# Recognition of a YhbY-Family Protein by a Two-Helix Minibinder

The target is a putative RNA-binding protein of the YhbY family from *Parascardovia denticolens*; the sequence shown may be one domain of it. The binder is a 77-residue minibinder. Every structure and every binding effect described here is computed, and none has been measured.

Target sequence: MARPLTKTQLKTLKTMAMPLKPLLIIGKNNVTDAVVKQAFGLLAQKELIKIQVLADTSEVTVKEAAEDLAGQLGATVVSAMGNRAVLFKRSSRKDIEHIKLGA

Starting binder sequence: NELNAILDILFRIFRIVRRRQRRLSRRLRRARRAASSSGSSESSSEVSFIEFILSILDDRADRLDRRMEALAARLNQ

Co-folded model of the target and the binder:
């Protein structure tokens, strides 16, 4: 069961996410099953990812897409601004470097 | 292949479990507000029932999540 993130932990994640490049691009088909599955795999490997919504072709806002993905995957929306959002989900994989958030 | 097929099945089940978790979580928030307002035993019983079901669904979702993560890692080898 995932624990809620504190405000301090969210600020740490926002800072860590600033230099990230988007790994997931959402276009005219919006949040499809394939996008959800891709997001799952990325979060399982990296725990913290940035997504981008192509505003010219997508009918969803970045906030709507991020909230939809987070809801389906059990992830947290760390930020959603402009055409980019950041998602976080703790991974149970032992073969990755886990993000350290403190207490 | 067989690992991909298993992963797809688990992912479909996982999304069903997640949908039910979210629906019940919204219902739980409403039940908690009602229990605070009225203090009735019926509202408190509904809270306890939903919390129990969510504990079961949380465990199922966690186990599916771990299995899917393990399978996905093997497929990337």
């Amino acid at each position: 069961m995932a624990r809620p993130l504190t405000k301090t932990q969210l600020k740490t994640l926002k800072t860590m996410a600033m230099p990230l490049k988007p790994l997931l691009i959402i276009g005219k088909n919006n949040v499809t099953d394939a996008v959800v599955k891709q997001a799952f795999g990325l979060l399982a490997q990296k725990e913290l990812i940035k997504i981008q919504v192509l505003a010219d072709t997508s009918e969803v806002t970045v906030k709507e897409a991020a909230e939809d993905l987070a809801g389906q995957l059990g992830a947290t929306v760390v930020s959603a601004m402009g055409n980019r959002a950041v998602l976080f989900k703790r991974s149970s994989r032992k073969d990755i470097e886990h993000i350290k958030l403190g207490a | 292949n067989e690992l991909n097929a298993i992963l797809d099945i688990l992912f479909r089940i996982f999304r069903i479990v997640r949908r039910r978790q979210r629906r019940l979580s919204r219902r739980l928030r409403r039940a908690r507000r009602a229990a605070s307002s009225s203090g009735s035993s019926e509202s408190s019983s509904e809270v306890s029932f939903i919390e129990f079901i969510l504990s079961i669904l949380d465990d199922r979702a966690d186990r599916l999540d771990r299995r899917m993560e393990a399978l996905a890692a093997r497929l990337n080898q």

## The site and the two helices

The site on the target combines a helical patch with nearby loops. Asp33, Val36, Lys37, Phe40, Gly41, Ala44 and Gln45 lie in helices, as do Gly71, Gln72 and Leu73. Met1, Gly74, Lys89, Ser91, Ser92 and Arg93 lie in loops. The surface therefore offers an aromatic ring at Phe40, both signs of charge, and exposed backbone around Gly71 and Ser92.

The starting binder meets it with two helices. On helix 1, binder Phe11 packs against target Val36, Lys37, Phe40 and Leu73, while Asp8 and Arg15 form salt bridges with target Lys37 and Asp33. Binder Arg18 and Arg22 hydrogen-bond to the backbone of Gly71. On helix 2, binder Asp65 pairs with target Lys89, and Met68 and Glu69 pack on Phe40.

## Helix 1 beside Asp33, Lys37 and Phe40

The first variant changes arginine 15 to leucine, and it is expected to bind about as well as the starting design, which remains the working design. Binder Arg15 forms a salt bridge with target Asp33 and a hydrogen bond to Gln72. Leucine can make neither, and in the model it packs on Gln72 instead. Perhaps the new nonpolar contact offsets the lost polar ones.

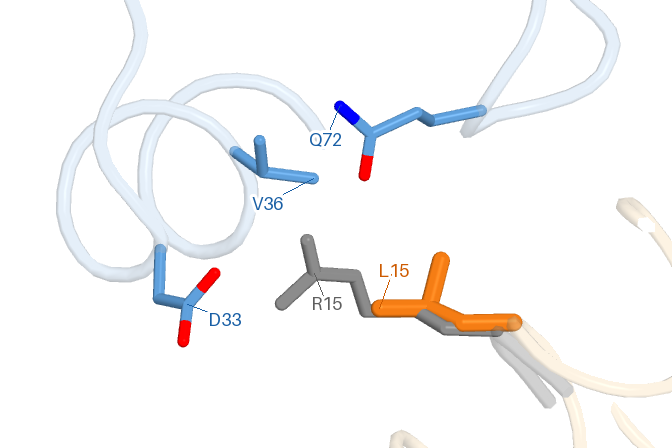
Arginine 15 to leucine, with the old side chain in gray, the new one in orange, and target residues Asp33, Val36 and Gln72 in blue. Throughout, dashed lines are the polar contacts of just the one model drawn; the text counts only contacts that most of the models share.

Leucine 7 to phenylalanine, one mutation near the start of helix 1, is expected to give a stronger binder, and it becomes part of the working design. Leu7 has no steady contact with the target. Phe7 packs on target Lys37 and Phe40, so a larger, aromatic side chain probably reaches a surface that leucine leaves uncovered. Binder Asp58 loses its packing on target Met1, a loss that the predicted gain evidently outweighs.

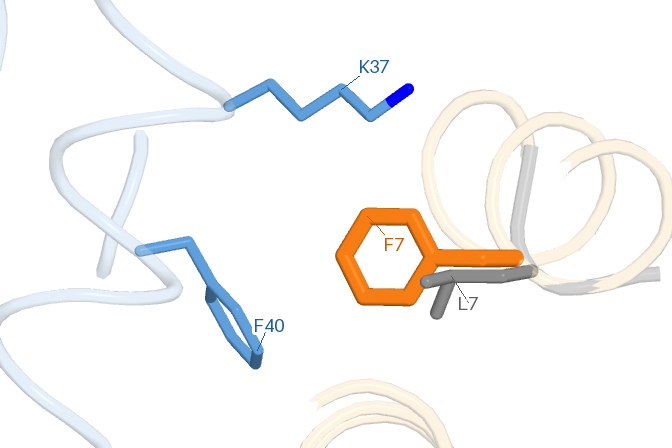
Leucine 7 to phenylalanine, beside target Lys37 and Phe40.

## Charge and packing across both helices

A triple variant combines aspartate 8 to alanine, aspartate 62 to arginine and methionine 68 to isoleucine. It is expected to be a weaker binder, and the working design is kept. Ala8 gives up the salt bridge that Asp8 makes with target Lys37. Arg62 loses a marginal contact with Met1, while Ile68 still packs on Phe40. Elsewhere, binder Arg22 exchanges its hydrogen bond to the Gly71 backbone for a salt bridge with target Asp68. The missing negative charge at position 8 is a plausible cause, but the three mutations are not separated.

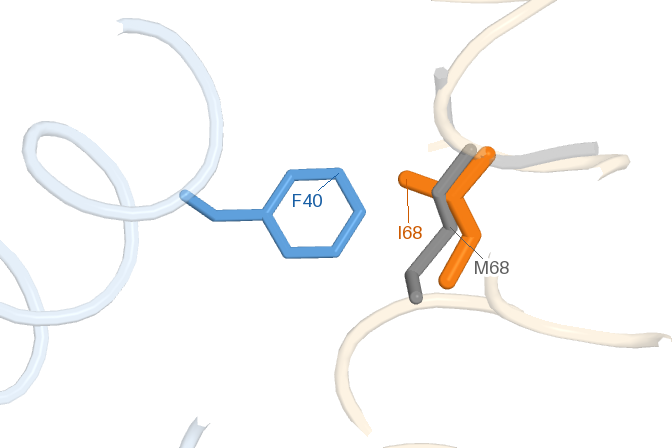
Methionine 68 to isoleucine, facing target Phe40.

In the next variant, arginine 18 becomes serine and glutamate 69 becomes leucine. The pair is expected to be a weaker binder than the working design, which does not change. Ser18 reaches the backbone of target Gln72 rather than that of Gly71, and packs on Gln72 and Leu73. On helix 2, Glu69 packs on target Phe40, Ala44, Ser91, Ser92 and Arg93 and hydrogen-bonds to the Ser92 backbone; Leu69 keeps only Phe40 and Arg93. Binder Arg22 also loses its contacts with Gly71 and Gln72. The reduced contact on both helices fits the prediction, though either mutation could be responsible.

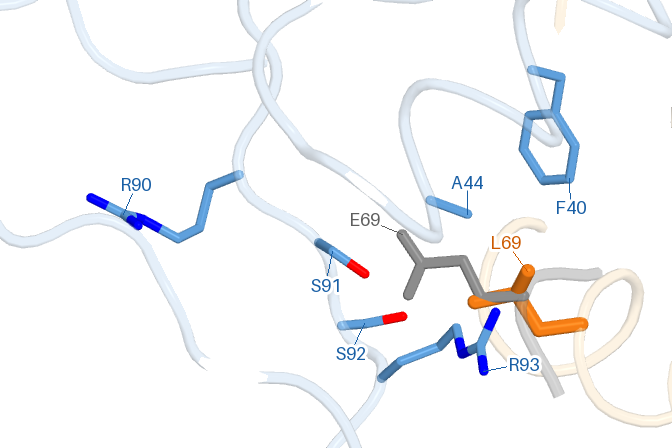
Glutamate 69 to leucine, among target Phe40, Ala44, Arg90, Ser91, Ser92 and Arg93.

## The aromatic contact at position 7 and the edge of helix 2

Phenylalanine 7 to histidine is paired with asparagine 76 to leucine, near the end of helix 2. This variant is expected to be a much weaker binder, so Phe7 and Asn76 stay. His7 makes only marginal contact with target Lys37 and Phe40, where Phe7 packs firmly. Residue 76 is peripheral either way: asparagine grazes target Gln45 and Arg93, leucine only Arg93. Binder Glu69 also loses its packing on Phe40. Histidine is more polar than phenylalanine and may suit this nonpolar contact less well, but the mutations were made together.

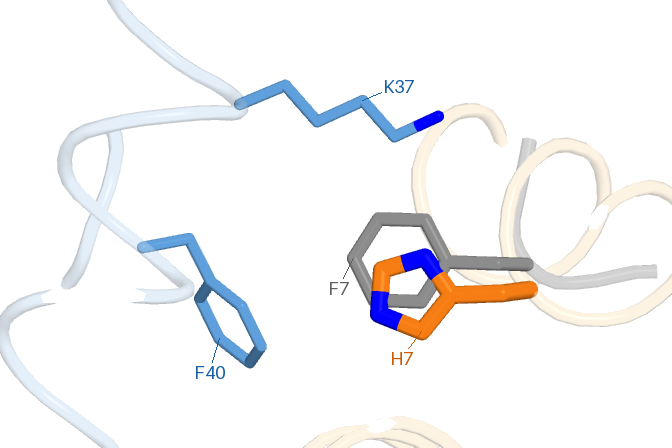
Phenylalanine 7 to histidine, near target Lys37 and Phe40.

Another triple variant has arginine 15 to lysine, methionine 68 to phenylalanine and alanine 73 to tyrosine. It is expected to bind much more weakly, and the working design stands. Before mutation, binder Arg15 engages target Asp33 and Gln72, Met68 packs on Phe40, and Ala73 packs on Arg93. The mutated complex has no reliably modelled arrangement, so the new contacts cannot be read and no single mutation can be blamed. Lysine keeps the positive charge, while the other two changes put aromatic bulk on helix 2.

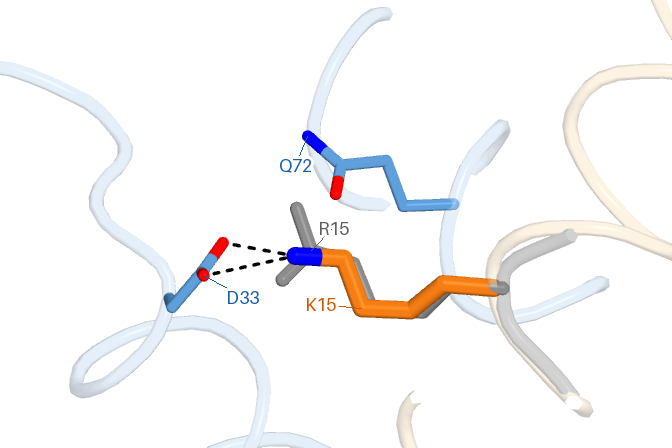
Arginine 15 to lysine, with target Asp33 and Gln72.

## The middle of helix 1

Arginine 20 to proline, a single mutation, is expected to make a much weaker binder; the working design keeps its arginine. Neither residue has a steady contact with the target, so the effect must come from elsewhere. Proline commonly disrupts the interior of a helix, and that is the likely reason here. Consistent with this, neighbors on helix 1 shift: binder Phe11 loses target Leu73, and both Arg18 and Arg22 lose their hydrogen bonds to the Gly71 backbone. Arg18 also ends up close to target Lys89, a like charge.

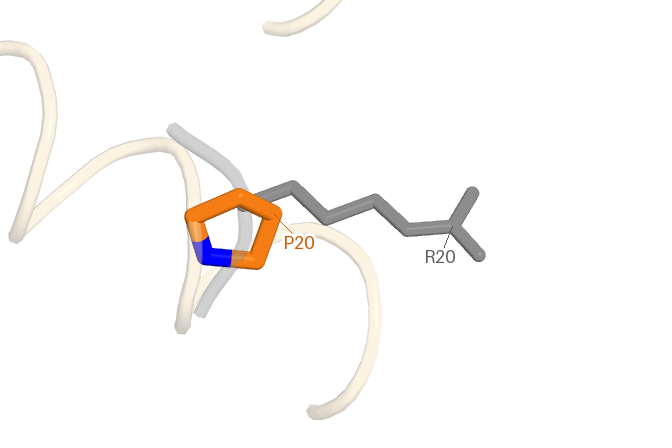
Arginine 20 to proline, where no target residue is close enough to be drawn.

## Three polar positions facing the target

Arginine 15 to leucine appears again, now with arginine 22 to isoleucine and glutamate 69 to valine. Together they are expected to make a stronger binder, and all three enter the working design. Leu15 packs on target Asp33, whose salt bridge is taken over by binder Arg19, which also hydrogen-bonds to Gln72. Ile22 loses the hydrogen bond to the Gly71 backbone but still packs on Gly71 and Gln72. Val69 loses the hydrogen bond to the Ser92 backbone and its packing on Ser91 and Ser92, yet keeps Phe40, Ala44 and Arg93. Nonpolar side chains may suit these packed positions, with Arg19 preserving the charge pairing. The benefit belongs to the set, not to any one member.

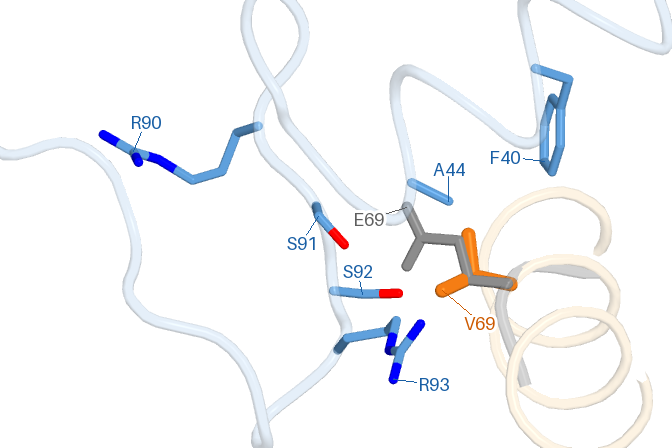
Glutamate 69 to valine, among target Phe40, Ala44, Arg90, Ser91, Ser92 and Arg93.

## Arg18 and the Gly71 backbone

Arginine 18 to glutamate, made alone, is expected to yield a much weaker binder, and Arg18 is retained. In the working design its side chain hydrogen-bonds to the backbone of target Gly71 and packs on Gln72. Glutamate is shorter and carries the opposite charge, so it is probably a poor substitute for arginine. The mutated complex has no dependable modelled pose, which means that the contacts cannot show how the loss arises.

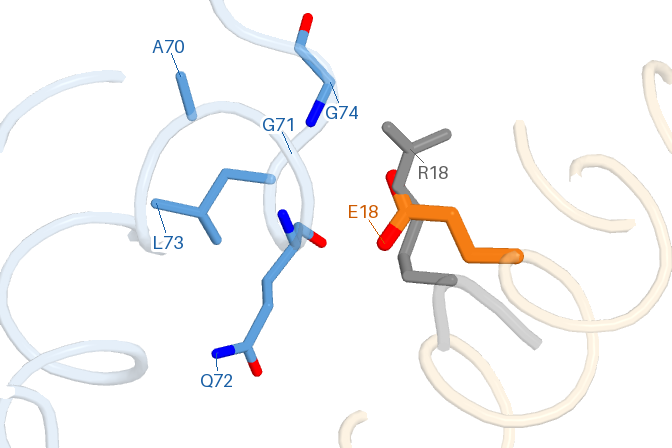
Arginine 18 to glutamate, beside target Ala70, Gly71, Gln72, Leu73 and Gly74.

## Away from the contact surface, and the center of helix 2

With serine 45 changed to alanine, the binder is expected to perform about as well as before, and the working design keeps serine. Neither side chain has a steady contact with the target, which fits the small effect. Binder Arg18 gains a hydrogen bond to the backbone of target Gln72 in this model, without a matching predicted benefit.

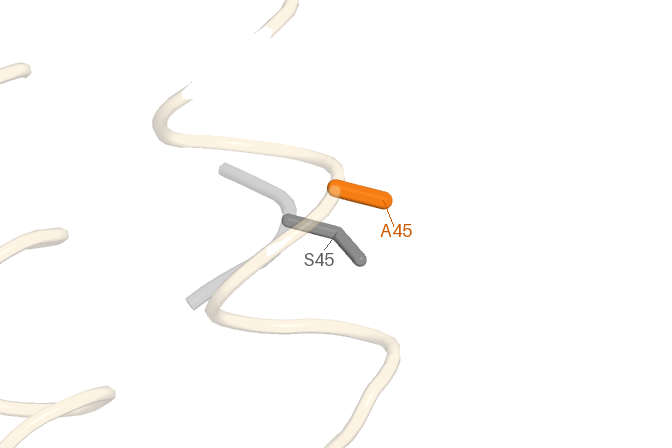
Serine 45 to alanine, at a position with no target residue close enough to be drawn.

Phenylalanine 49 to arginine and alanine 72 to leucine, both on helix 2, form a variant that is expected to be a stronger binder. Both mutations are adopted. Position 49 has no steady target contact before or after. Position 72 goes from none to packing on target Phe40, as the longer nonpolar side chain of leucine covers more of the ring. Binder Phe11 packs on Phe40 again, and Arg18 now also hydrogen-bonds to the Gln72 backbone, while Phe14 loses Leu73 and Asp58 loses Met1. Leu72 offers the more direct explanation, but Arg49 could contribute in a way that contacts do not reveal.

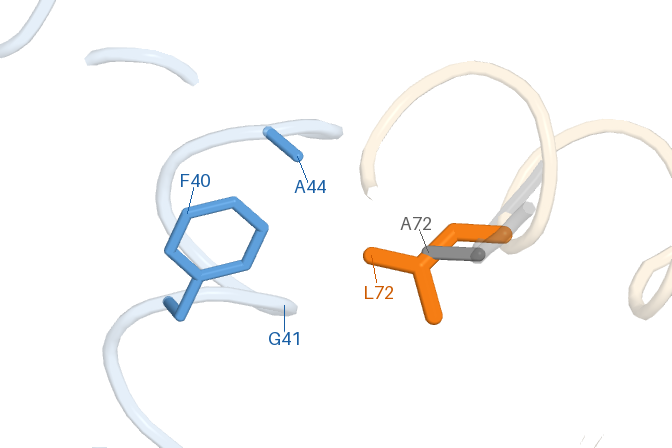
Alanine 72 to leucine, close to target Phe40, Gly41 and Ala44.

## Arg93 and the hydrophobic face of helix 1

Alanine 73 to isoleucine is expected to leave binding about the same, so alanine stays in the working design. Both side chains pack on target Arg93. Isoleucine is larger, but any benefit may be offset as binder Phe11 loses Phe40 and Val69 loses Ala44.

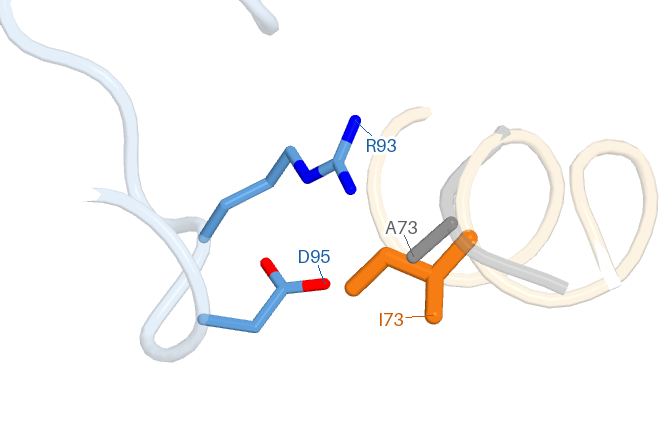
Alanine 73 to isoleucine, near target Arg93 and Asp95.

The next variant joins phenylalanine 11 to tyrosine with arginine 18 to serine. It is expected to be a much weaker binder, and neither mutation is kept. Tyr11 gains hydrogen bonds to the backbone of target Asp33 and Lys37 and still packs on Val36 and Lys37, but it loses Phe40. Ser18 retains the Gln72 contacts and loses the hydrogen bond to the Gly71 backbone. Binder Val69 also comes away from Ala44. One reading is that the added polar contacts do not repay the lost packing and the lost arginine, though the two mutations cannot be told apart.

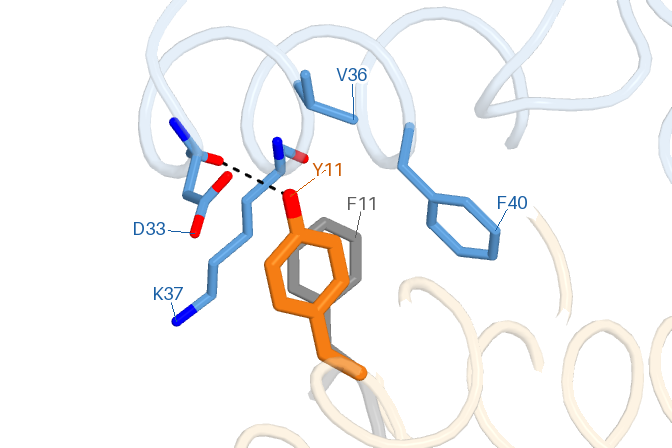
Phenylalanine 11 to tyrosine, against target Asp33, Val36, Lys37 and Phe40.

## Bulk on helix 2

Aspartate 62 to tyrosine and valine 69 to tryptophan put two large aromatic residues on helix 2. The variant is expected to bind much more weakly, leaving the working design with Asp62 and Val69. Asp62 only grazes target Met1, whereas Val69 packs on Phe40, Ala44 and Arg93. Tryptophan may be too large for the space valine fills, but the modelled pose is not trustworthy enough to show this, or to separate the two changes.

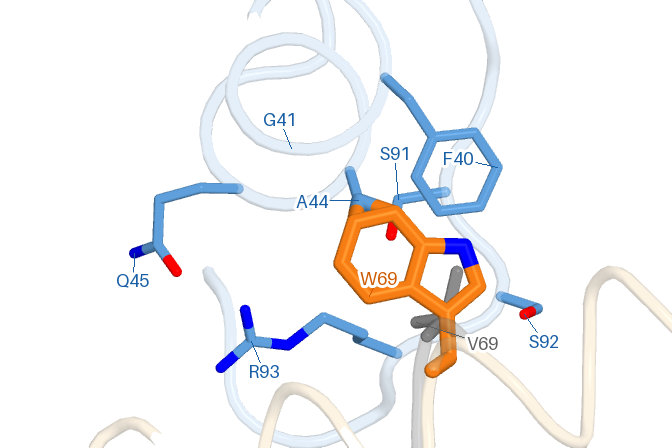
Valine 69 to tryptophan, among target Phe40, Gly41, Ala44, Gln45, Ser91, Ser92 and Arg93.

## Positions turned away from the target

Arginine 32 to glutamate and leucine 71 to isoleucine together are expected to give a binder of about equal strength, and the working design is unchanged. None of the four side chains touches the target steadily. The model does shift elsewhere: binder Arg18 loses its hydrogen bonds to the Gly71 and Gln72 backbone, and Phe11 swings off Phe40, while Phe14 gains Leu73. These differences do not explain why the prediction holds steady.

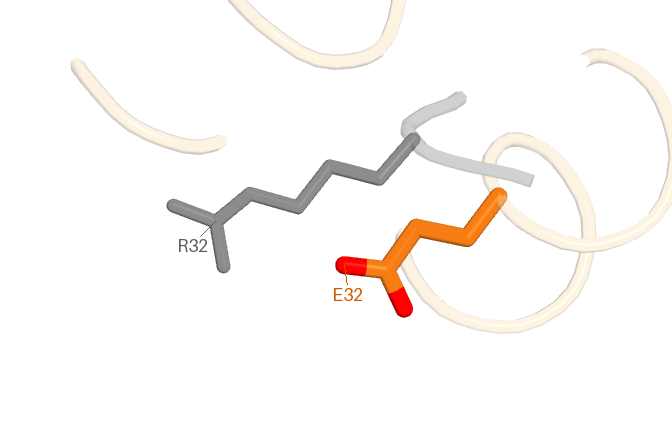
Arginine 32 to glutamate, where no target residue is close enough to be drawn.

Serine 45 to alanine, aspartate 62 to arginine and alanine 73 to isoleucine are then combined. The expected binding is about level with the working design, which keeps its original residues. Position 45 remains out of contact, residue 62 still only grazes target Met1, and Ile73 packs on Arg93 as alanine does. With so little changed at the surface, a small effect is unsurprising, even though Val69 loses Ala44.

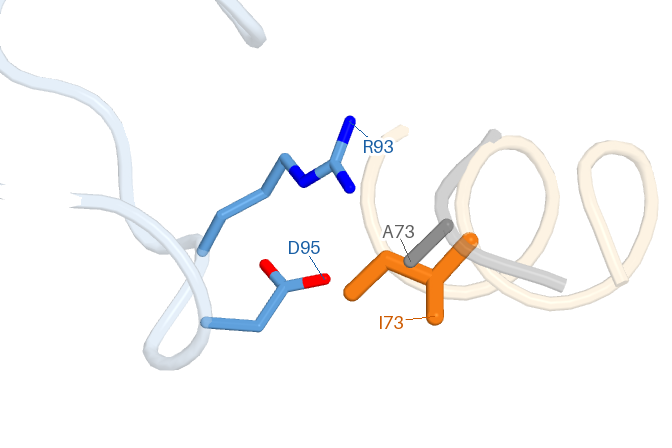
Alanine 73 to isoleucine in the combined variant, near target Arg93 and Asp95.

A further set, arginine 32 to glutamate, serine 43 to isoleucine and asparagine 76 to alanine, is also expected to bind about equally well, and none of it is adopted. Residues 32 and 43 have no steady target contact in either form. Asn76 lies at the rim, lightly touching Gln45 and Arg93; Ala76 touches only Arg93. The likely reason for the small effect is that these side chains contribute little to the interface.

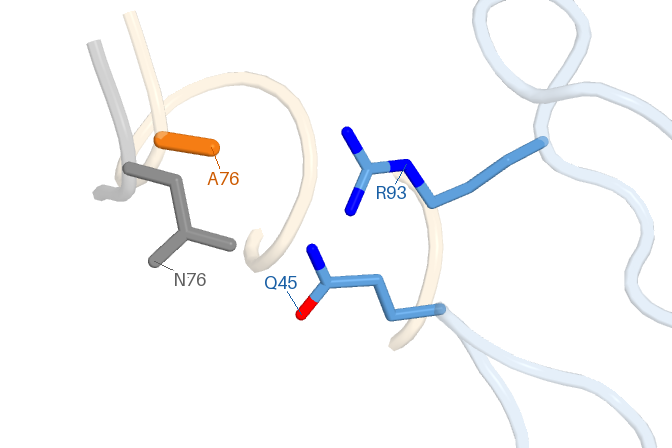
Asparagine 76 to alanine, by target Gln45 and Arg93.

## Phe7 with the charged pair on helix 2

Phenylalanine 7 to glutamine, aspartate 65 to asparagine and arginine 66 to glutamate make up one variant. It is expected to be a much weaker binder, and all three original residues remain. Gln7 leaves Phe40 and only brushes Lys37. Asn65 still packs on Phe40 but replaces the salt bridge to target Lys89 with a hydrogen bond, since it has no charge. Glu66 makes slight contact with Ser92, where Arg66 packs. Binder Val69 and Ala73 also lose Ala44 and Arg93, respectively. Lost aromatic packing and lost charge pairing both fit the prediction, and their shares are unknown.

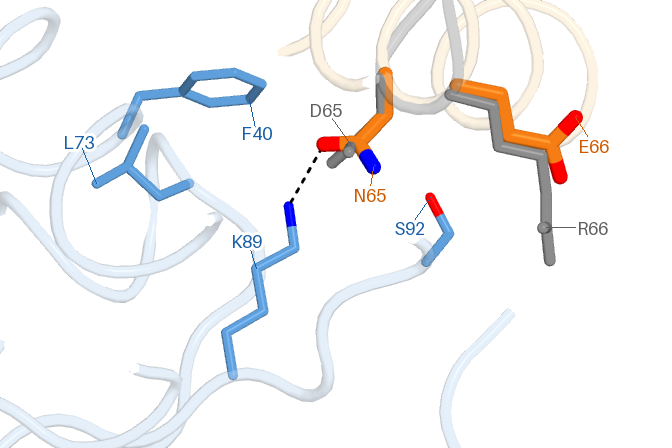
Aspartate 65 to asparagine and arginine 66 to glutamate, near target Phe40, Leu73, Lys89 and Ser92.

## Outside the interface on both helices

Serine 37 to alanine with arginine 60 to isoleucine is expected to match the working design, which retains Ser37 and Arg60. Neither position has a steady target contact before or after mutation, which probably accounts for the small effect.

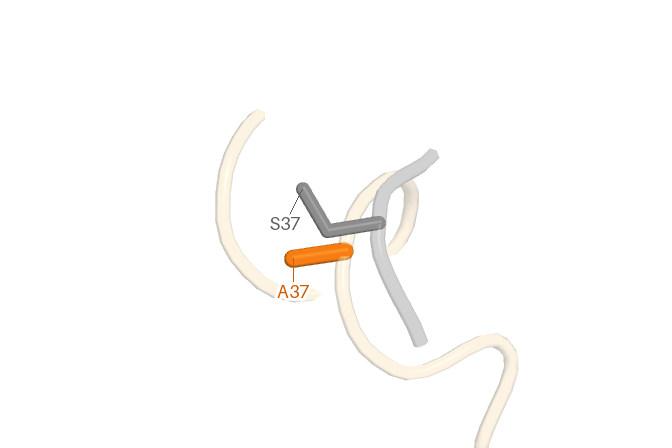
Serine 37 to alanine, with no target residue close enough to be drawn.

## The final complex

The best design overall is the one reached with arginine 49 and leucine 72. It differs from the start at six positions: Phe7, Leu15, Ile22, Arg49, Val69 and Leu72. It is expected to be a much stronger binder than the starting design, and its interface is modelled with confidence.

Final binder sequence: NELNAIFDILFRIFLIVRRRQIRLSRRLRRARRAASSSGSSESSSEVSRIEFILSILDDRADRLDRRMVALLARLNQ

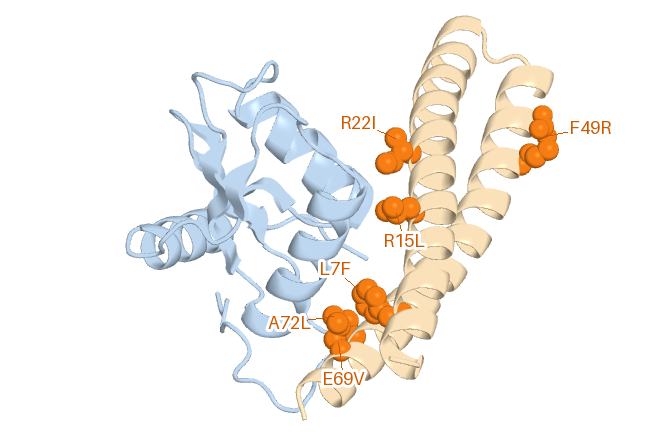
The whole final complex, with the target in pale blue, the binder in pale orange, and the side chains that differ from the start as orange spheres.

## What this target wants from a binder

The predictions favor a nonpolar cluster around target Phe40, framed by charges that match their partners. Position 7 is the clearest case. Phenylalanine improves on leucine by itself, and the variants carrying histidine or glutamine there are predicted to be much weaker, although other mutations accompany both. Phe11, Phe14, Met68 and Leu72 also pack on Phe40 in the final model. Tyrosine at 11 does poorly in company with serine at 18, so phenylalanine is the safer choice there.

Position 18 favors arginine, which reaches the backbone of target Gly71 and Gln72. Glutamate alone is predicted to be much worse, and both variants with serine also fall, each alongside another mutation. Position 15 accepts leucine without predicted loss, and in the final model Arg19 pairs with Asp33. Position 69 appears to suit a compact nonpolar residue: valine belongs to a favorable set, while leucine and tryptophan appear in unfavorable ones. Isoleucine at 22 rests on that same favorable set.

Aspartates at 8 and 65 are worth keeping opposite target Lys37 and Lys89, as is Arg66 beside Ser92, though the evidence for each comes only from combined mutations. At position 73, alanine and isoleucine are predicted to be equivalent, so extra size there earns nothing.

The main thing to avoid is proline within helix 1, even at a position that never touches the target. Polar replacements at position 7 and a negative charge at 18 are also disfavored. Changes at 32, 37, 43, 45, 60 and 71 have little predicted effect in the variants tried, so these positions offer room to adjust other properties more than a route to tighter predicted binding.